The binder covered a surface of a cytochrome c domain-containing protein from Alphaproteobacteria that was made up of strands and loops rich in arginine and lysine, a helical patch of mostly small residues, and the C-terminal tail. The starting design was a helical minibinder of 73 residues. All structures and binding changes described here were predicted by computation, and none was observed in an experiment.

Target sequence: MLPIRILVATTFGAALFLSAAQYANAAETPLDTAVATGAHLFATATFGGNGRTCESCHLDGGKAPGQFNDRKLPSLVNAAAIFPRFSRGAGRVVTLEGQVQGCIKGALEGTPPELGSPDLIAITAYLGSIAKGQQVEIGGTPK

Starting binder sequence: MKTAEEVKEEILKELNKLVENPDEAEEYAEKRFRELAKSGELSKEELSEIYKEVSIFPPPYAEDGRMEKILSS

The predicted pose of the binder on its target:
């Protein structure tokens, strides 16, 4: 009976080591999931529009200077850091979410997701993720 | 005396100087389209086509019919 108890203790010791290794692996957070979903939507989503995606104009996931026809666009690297800002075109202060909705409606000719919807949260989470290290300056200009 | 293509190229050249100044770019574009609409140098159809190609941005323009208001002023 003593040899069986020692064997069981050794087996649990080995299982605990494997379990500890499994517990050391960090699970992806809900925010990480939203960022990954937003990156995917940025590259692929048309929102029922004209076939353009965000990445059709905003190159390299928005990290590089963009293009629309012969018109140059700024990068989006600081976009999440400069909103809210006054929009001359709208005649009002606009949030990042409002700007994204406007781009989907105007440039993609699509149906923008509603404020607070998972898709809009995901896109704005992605834009936040690429602004890491940018100084918050509401009303600022794109870099 | 300028053609629609020449006017478009002039507008694009000015907008591409203002890539990092979107508010100034919008101010320039609105002023220029108002001038062109008033002068009658180009047709409303020509101005609308130029606008679609160079000034689709920012998206809020599509929400309130801003181009239609400019062309009717």
């Amino acid at each position: 009976m003593l040899p069986i108890r020692i064997l069981v203790a050794t087996t649990f010791g080995a299982a605990l080591f494997l379990s500890a290794a499994q517990y050391a692996n960090a699970a992806e957070t809900p925010l990480d999931t939203a960022v990954a979903t937003g990156a995917h939507l940025f590259a692929t989503a048309t929102f029922g529009g004209n076939g353009r995606t965000c990445e059709s104009c905003h190159l390299d996931g928005g990290k590089a200077p963009g293009q629309f026809n012969d018109r140059k666009l700024p990068s989006l690297v600081n976009a999440a850091a400069i909103f809210p800002r006054f929009s001359r075109g709208a005649g009002r202060v606009v949030t990042l979410e409002g700007q994204v909705q406007g781009c989907i409606k105007g440039a993609l000719e699509g149906t923008p997701p509603e404020l607070g919807s998972p898709d809009l949260i995901a896109i704005t989470a992605y834009l936040g993720s690429i602004a890491k290290g940018q100084q918050v300056e509401i009303g600022g200009t794109p870099k | 005396m300028k053609t629609a293509e020449e006017v478009k190229e002039e507008i694009l050249k000015e907008l591409n100087k203002l890539v990092e100044n979107p508010d100034e770019a919008e101010e320039y574009a609105e002023k220029r389209f108002r001038e062109l609409a008033k002068s009658g140098e180009l047709s409303k159809e020509e101005l609308s086509e130029i606008y679609k190609e160079v000034s689709i941005f920012p998206p809020p323009y599509a929400e309130d019919g801003r181009m239609e208001k400019i062309l009717s002023s």

Each trial mutated the binder and was compared with the baseline, the best design up to that point.

Trial 1 combined Asp23→Asn in helix 2 with Tyr61→Trp in the loop after helix 3. Asp23 had formed a salt bridge with target Arg85, and Tyr61 had rested on target Gly89. Relative to the baseline, the pair was predicted to favor complex formation. Asn23 hydrogen-bonded to the target backbone at Phe86 and Arg88, while Trp61 lay against target Ala90 and Gly102. An amide suits exposed backbone and a broad ring can cover small residues, so either mutation may have helped. Both were carried forward.

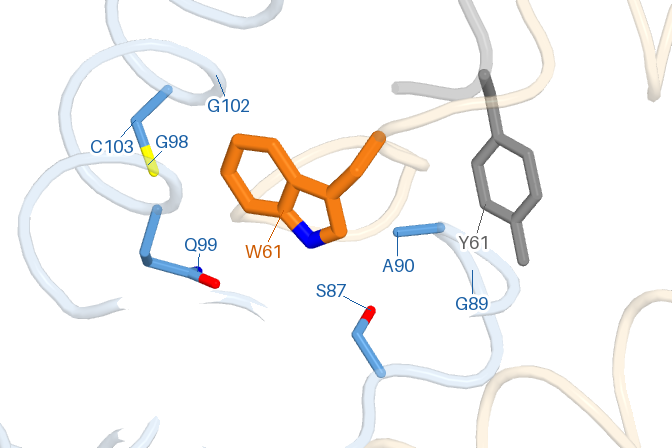
Tyr61→Trp near target Gly89, Ala90 and Gly102, with the old binder laid onto the new pose, the old side chain gray, the new one orange and target residues blue. Dashes in these pictures mark polar contacts in a single prediction; the description keeps to bonds found in a majority of the models.

Trial 2 made Asn23→Glu and, in the loop, Ile56→Ser. Asn23 had bonded to the backbone of target Phe86 and Arg88, and Ile56 had grazed target Arg71. The mutations made the modelled interaction weaker. Ser56 reached target Phe68, but Glu23 lost the hydrogen bonds, probably because a carboxylate cannot donate to backbone carbonyls. The baseline stood.

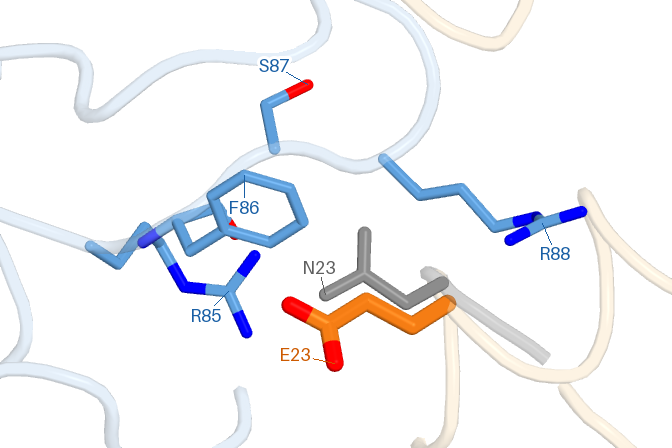
Asn23→Glu beside target Arg85, Phe86, Ser87 and Arg88.

Trial 3 joined Leu15→Gln in helix 1 with Glu26→Tyr and Glu27→Asn in helix 2. On the target, Leu15 had touched Arg71, both glutamates Arg88, and Glu26 also Gly89. The variant's predicted affinity sank below the baseline. Those contacts persisted and Asn27 added a hydrogen bond to Arg88, but binder Arg66 now sat near that arginine. Removing two acids beside a positive residue may have been the cost.

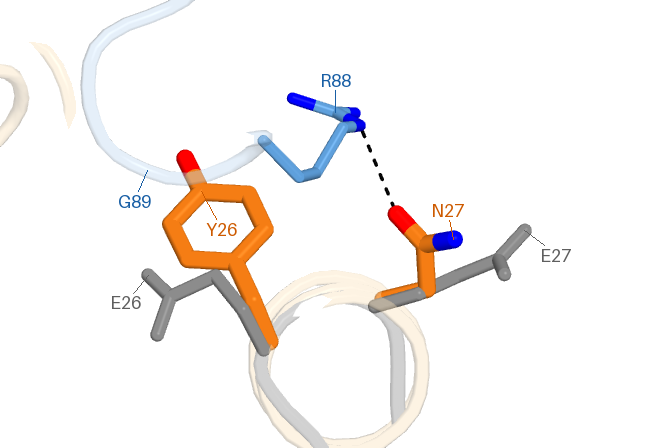
Glu26→Tyr and Glu27→Asn beside target Arg88 and Gly89.

Trial 4 made Glu26→Gln with the loop mutations Phe57→Leu and Asp64→Ser. Glu26 had contacted target Arg88 and Gly89, Phe57 had met target Leu73 and Ala107, and Asp64 had no lasting partner. In the model, the set seemed to leave complex formation about unaffected, and it was not kept. Gln26 held the same contacts, whereas Leu57 only brushed target Gly106 and Ala107. The charges at 26 and 64 appeared dispensable in this combination.

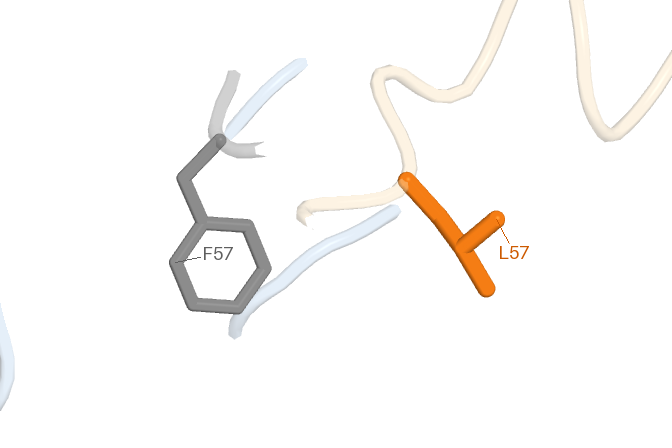
Phe57→Leu, with the old binder laid onto the new pose and no target residue near enough to draw.

Trial 5 introduced Pro22→Ile and Ala25→Tyr in helix 2, with Ala62→Asn in the loop. Pro22 had leaned on target Pro142, Ala25 had skimmed target Arg71, and Ala62 had made no regular contact. The computed interaction became far weaker, and the binder could not be placed reliably. Losing a proline at the helix start or crowding position 25 was a possible cause, but there were no contacts to check.

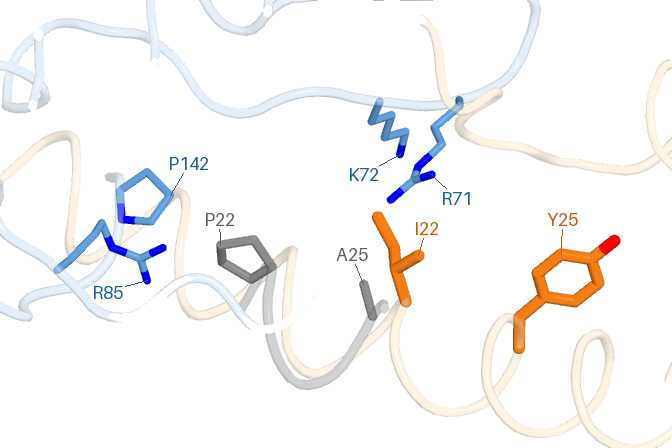
Pro22→Ile and Ala25→Tyr laid onto the earlier design's pose, near target Arg71, Lys72, Arg85 and Pro142.

Trial 6 paired Asn16→Gln in helix 1 with Pro60→Val in the loop. Asn16 had hydrogen-bonded to the backbone of target Asp70 and Lys72, and Pro60 had just reached target Gly89. Predicted affinity fell far below the baseline, and no dependable complex emerged. The longer glutamine may have misplaced the amide, although its effect could not be separated from the valine's.

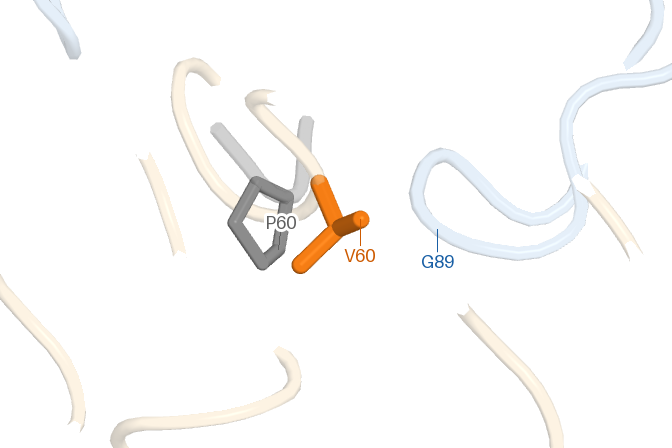
Pro60→Val near target Gly89.

Trial 7 changed the loop with Ile56→Val, Pro60→Ala and Trp61→Met. Ile56 and Pro60 had lightly touched target Arg71 and Gly89, respectively, and Trp61 had covered target Ala90 and Gly102. Together the mutations were predicted to favor complex formation. Val56 settled against target Phe68 and Ala107, Met61 met target Gly102 and Gly106, and Ala60 had no stable contact. Binder Pro58 also reached Gly106, and binder Glu63 gained a main-chain hydrogen bond with Gly89 and contact with Ala90. Smaller or more flexible residues probably let the loop fit more closely. All three entered the baseline.

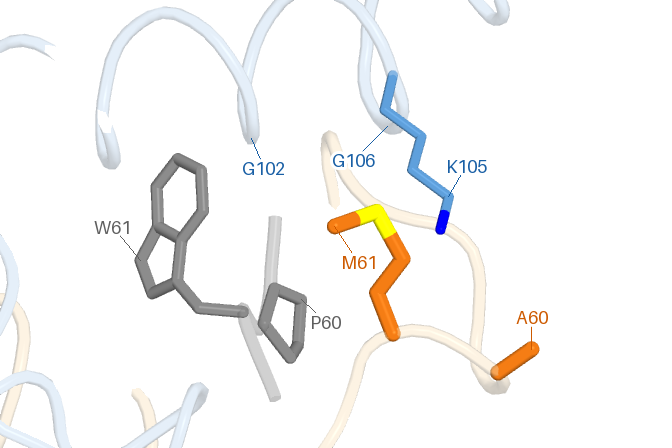
Trp61→Met and Pro60→Ala near target Gly102, Lys105 and Gly106, with the old binder laid onto the new pose.

Trial 8 made Glu30→Gln in helix 2 and Glu63→Asp in the loop. Glu30 had formed a salt bridge with target Arg88, and Glu63 had lain along target Gly89, Ala90 and Gly91. The pair made the modelled interaction weaker. Gln30 scarcely reached Arg88, Asp63 disengaged, and binder Met61 lost its hold on the target helix. Both the missing charge and the shorter loop side chain could have contributed.

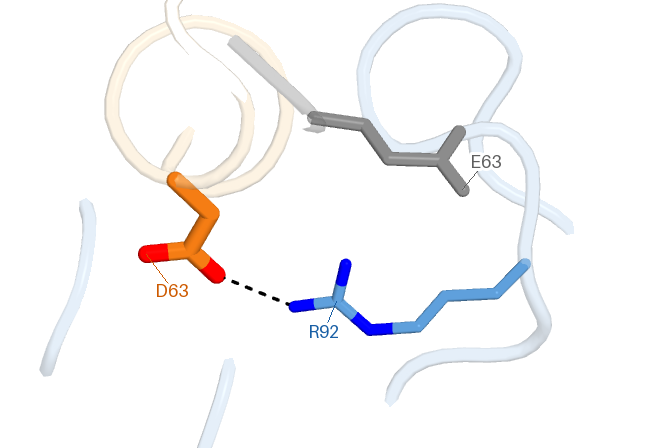
Glu63→Asp near target Arg92, with the old binder laid onto the new pose.

Trial 9 combined Glu20→Ile, in the loop after helix 1, with Glu53→Leu in helix 3. Glu20 had touched target Lys143, and the Glu53 backbone had bonded to target Asn69. Predicted affinity dropped below the baseline. The binder shifted, with Ile20 adding target Pro142 and the Leu53 backbone bonding to target Arg71. Binder Val54 lost its own bond to Arg71, and binder Phe57 left target Cys103 and Gly106. These losses apparently outweighed the gains.

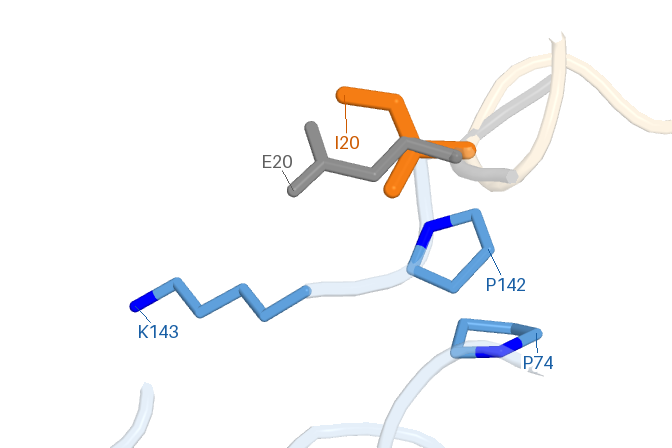
Glu20→Ile beside target Pro74, Pro142 and Lys143.

Trial 10 made Leu15→Phe and Glu63→Arg. Leu15 had rested on target Arg71, and Glu63 along target Gly89 to Gly91. Computed complex formation seemed essentially unaffected, so the baseline stayed. Phe15 still met Arg71, and Arg63 kept the main-chain bond to Gly89. It also bonded to the backbone of target Arg88, perhaps offsetting repulsion between the arginines. Length seemed to matter more than charge at 63.

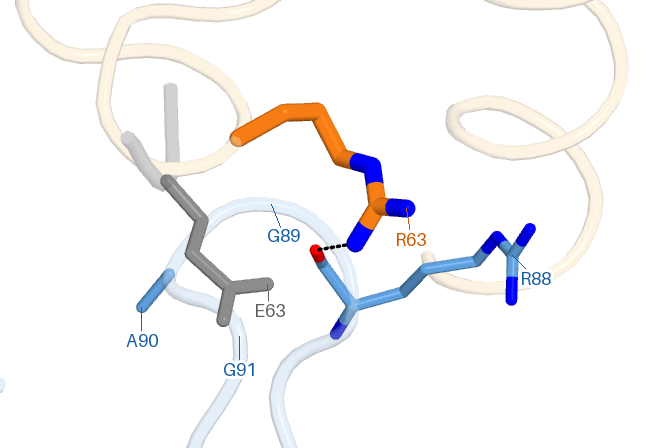
Glu63→Arg beside target Arg88, Gly89, Ala90 and Gly91.

Trial 11 introduced Glu30→Arg and Glu53→Arg. Glu30 had paired with target Arg88, and Glu53 had bonded through its backbone to target Asn69. The mutations made the predicted interaction far weaker. Arg30 bonded to the Arg88 backbone but sat near its positive charge, Arg53 lost contact, and binder Glu63 lost its bond to target Gly89. Charge repulsion was a likely cause, despite a new salt bridge from binder Glu27 to Arg88.

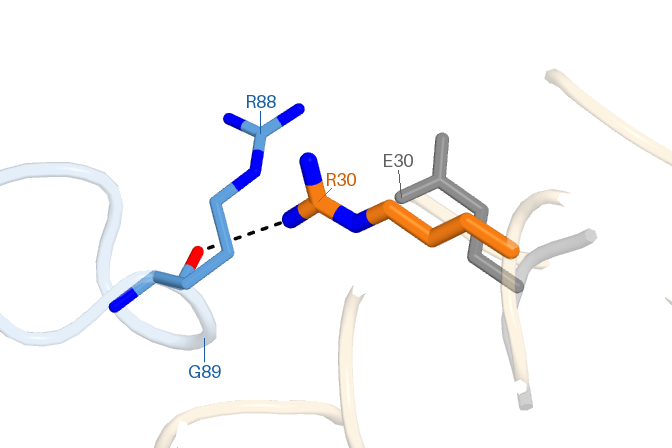
Glu30→Arg beside target Arg88 and Gly89.

Trial 12 combined Glu30→Asp with Ser55→Tyr and Val56→Phe in the loop. On the target, Glu30 had bridged to Arg88, Ser55 had brushed Phe68 and Arg71, and Val56 had contacted Phe68 and Ala107. Expected affinity sank far below the baseline. Asp30 lost the salt bridge, and Tyr55 only grazed Arg71. Phe56 kept the valine's partners, but other loop contacts with target Gly89, Gly91 and Gly106 disappeared. Aspartate was probably too short, and the rings may have displaced the loop.

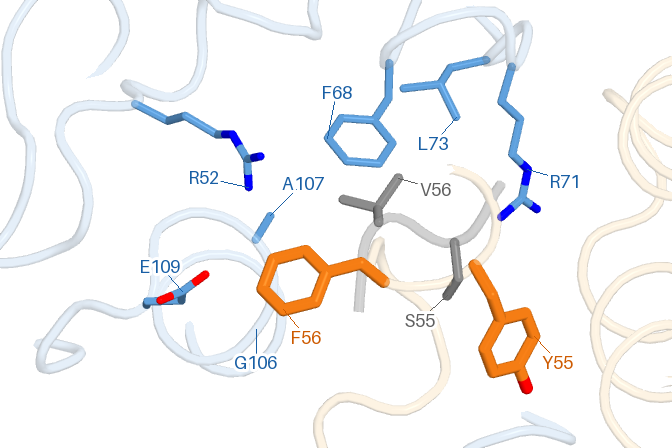
Val56→Phe and Ser55→Tyr near target Phe68, Arg71, Leu73 and Ala107.

Trial 13 made Asn16→Ser, Ser55→Ala and Ala62→Ser. Asn16 had bonded to the target backbone at Asp70 and Lys72, while Ser55 had skimmed target Phe68 and Arg71, and Ala62 target Gly89. The set was predicted to disfavor complex formation strongly, and it gave no trustworthy placement. Together with trial 6, this suggested that position 16 needed asparagine's particular reach, though neither trial isolated it.

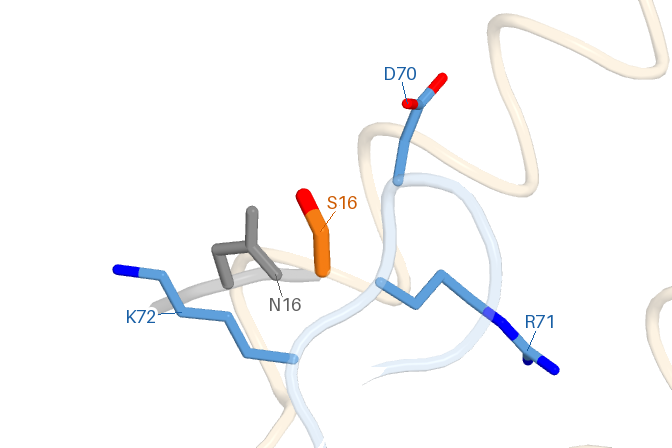
Asn16→Ser beside target Asp70, Arg71 and Lys72.

Trial 14 introduced Leu15→Asn, Lys52→Asp in helix 3, and Glu63→Ser. On the target, Leu15 had touched Arg71, Lys52 had grazed Phe68 and Asn69, and Glu63 had followed Gly89 to Gly91. The modelled interaction became far weaker. Asn15 and Asp52 held no lasting contacts, Ser63 hardly reached target Ala90, and binder Glu53 and Val54 lost their backbone hydrogen bonds. The short polar side chains may have loosened both target segments at once.

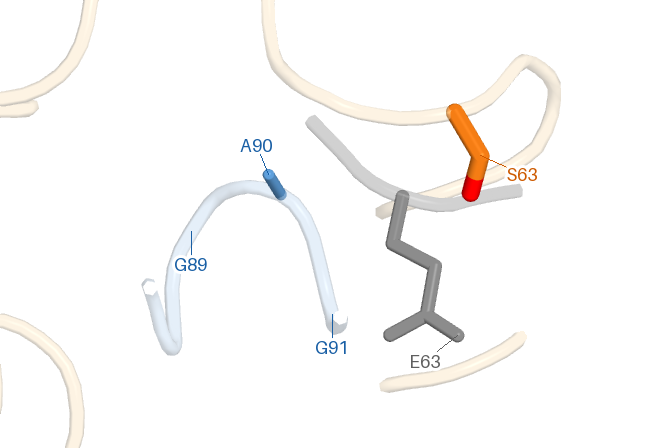
Glu63→Ser beside target Gly89, Ala90 and Gly91.

Trial 15 paired Glu20→Leu with Phe57→Asn. Glu20 had lain against target Lys143, and Phe57 against target Cys103 and Gly106. Predicted affinity fell far below the baseline, and the binding geometry was left uncertain. Leucine at 57 had been tolerated on an earlier baseline, so lost hydrophobicity was a plausible cause, as was removing the acid near Lys143.

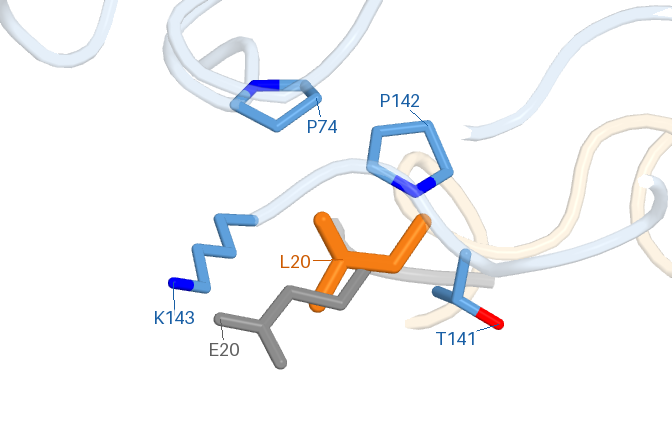
Glu20→Leu near target Pro74, Thr141, Pro142 and Lys143.

Trial 16 made Leu12→Arg in helix 1, Val19→Phe just beyond it, and Met61→Leu. On the target, Leu12 had touched Asp70 and Arg71, Val19 had covered Lys72 to Pro74, and Met61 had met Gly102 and Gly106. In the model, the set seemed to disfavor complex formation greatly. Arg12 kept only Asp70, Phe19 held the same partners, and Leu61 moved to target Gln99 and Gly102. Binder Glu53, Val56 and Phe57 each lost contact with a partner. A positive charge near Arg71 or a reseated loop could have been responsible.

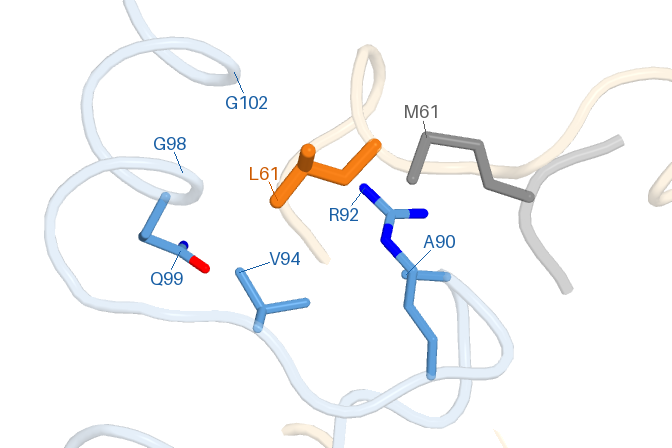
Met61→Leu near target Ala90, Gln99 and Gly102, with the old binder laid onto the new pose.

Trial 17 combined Val19→Phe, Glu20→Lys and Glu63→Asp. The old residues had contacted target Lys72 to Pro74, Lys143, and Gly89 to Gly91, respectively. The mutations made the computed interaction weaker. Phe19 and Lys20 retained those partners, but Asp63 only brushed target Lys105, and binder Met61 lost target Gly106. The resemblance to trial 8 suggested that aspartate at 63 unsettled the loop.

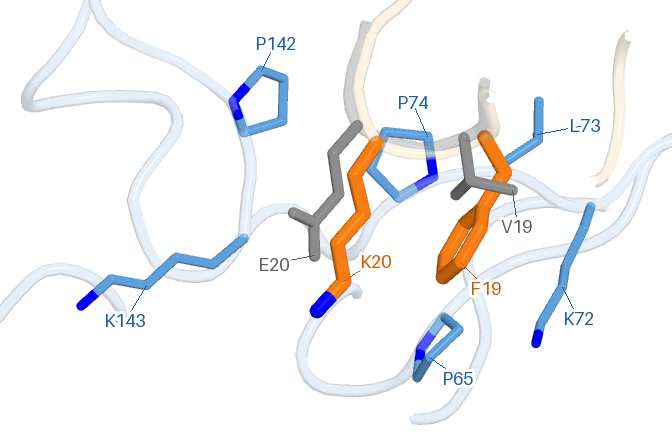
Val19→Phe and Glu20→Lys near target Lys72, Leu73, Pro74 and Lys143.

The best design was the one from trial 7, carrying Asp23→Asn, Ile56→Val, Pro60→Ala and Tyr61→Met relative to the start. Its predicted binding was far better than the starting design's, and its interface was modelled with confidence.

Final binder sequence: MKTAEEVKEEILKELNKLVENPNEAEEYAEKRFRELAKSGELSKEELSEIYKEVSVFPPAMAEDGRMEKILSS

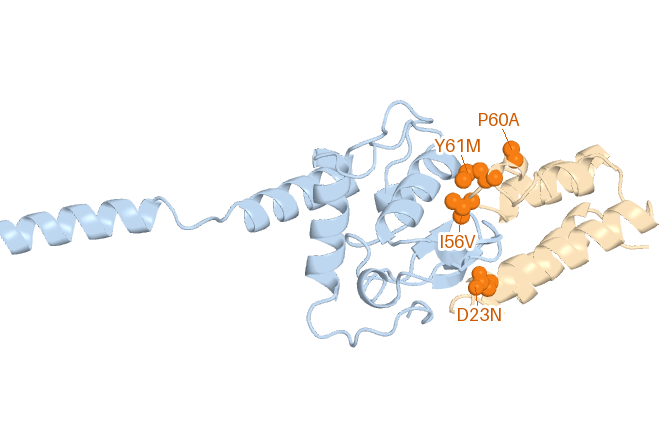
The whole final complex, with the target pale blue, the binder pale orange and side chains that differ from the start as orange spheres.

Because mutations always came in groups, the preferences at single positions remained inferences. The predictions favored a binder that hydrogen-bonded to the target's exposed backbone, using Asn16 at target Asp70 and Lys72, and Asn23 at target Phe86 and Arg88. They favored glutamate at 30 to reach target Arg88, and a long side chain at 63, where the main chain bonded to target Gly89. Nonpolar residues at binder 12, 15 and 19 covered target Asp70 to Pro74, supported by backbone bonds from binder 53 and 54. Over target Phe68 and the small residues of the target helix, the preferred loop had a compact Val56, a hydrophobic residue at 57, a small Ala60 and a flexible Met61. The predictions went against variants that replaced either asparagine, removed the acids at 20, 30 or 53, shortened 30 or 63, put polar or charged residues at 12, 15 or 57, or added bulky rings at 19, 25, 55 or 56.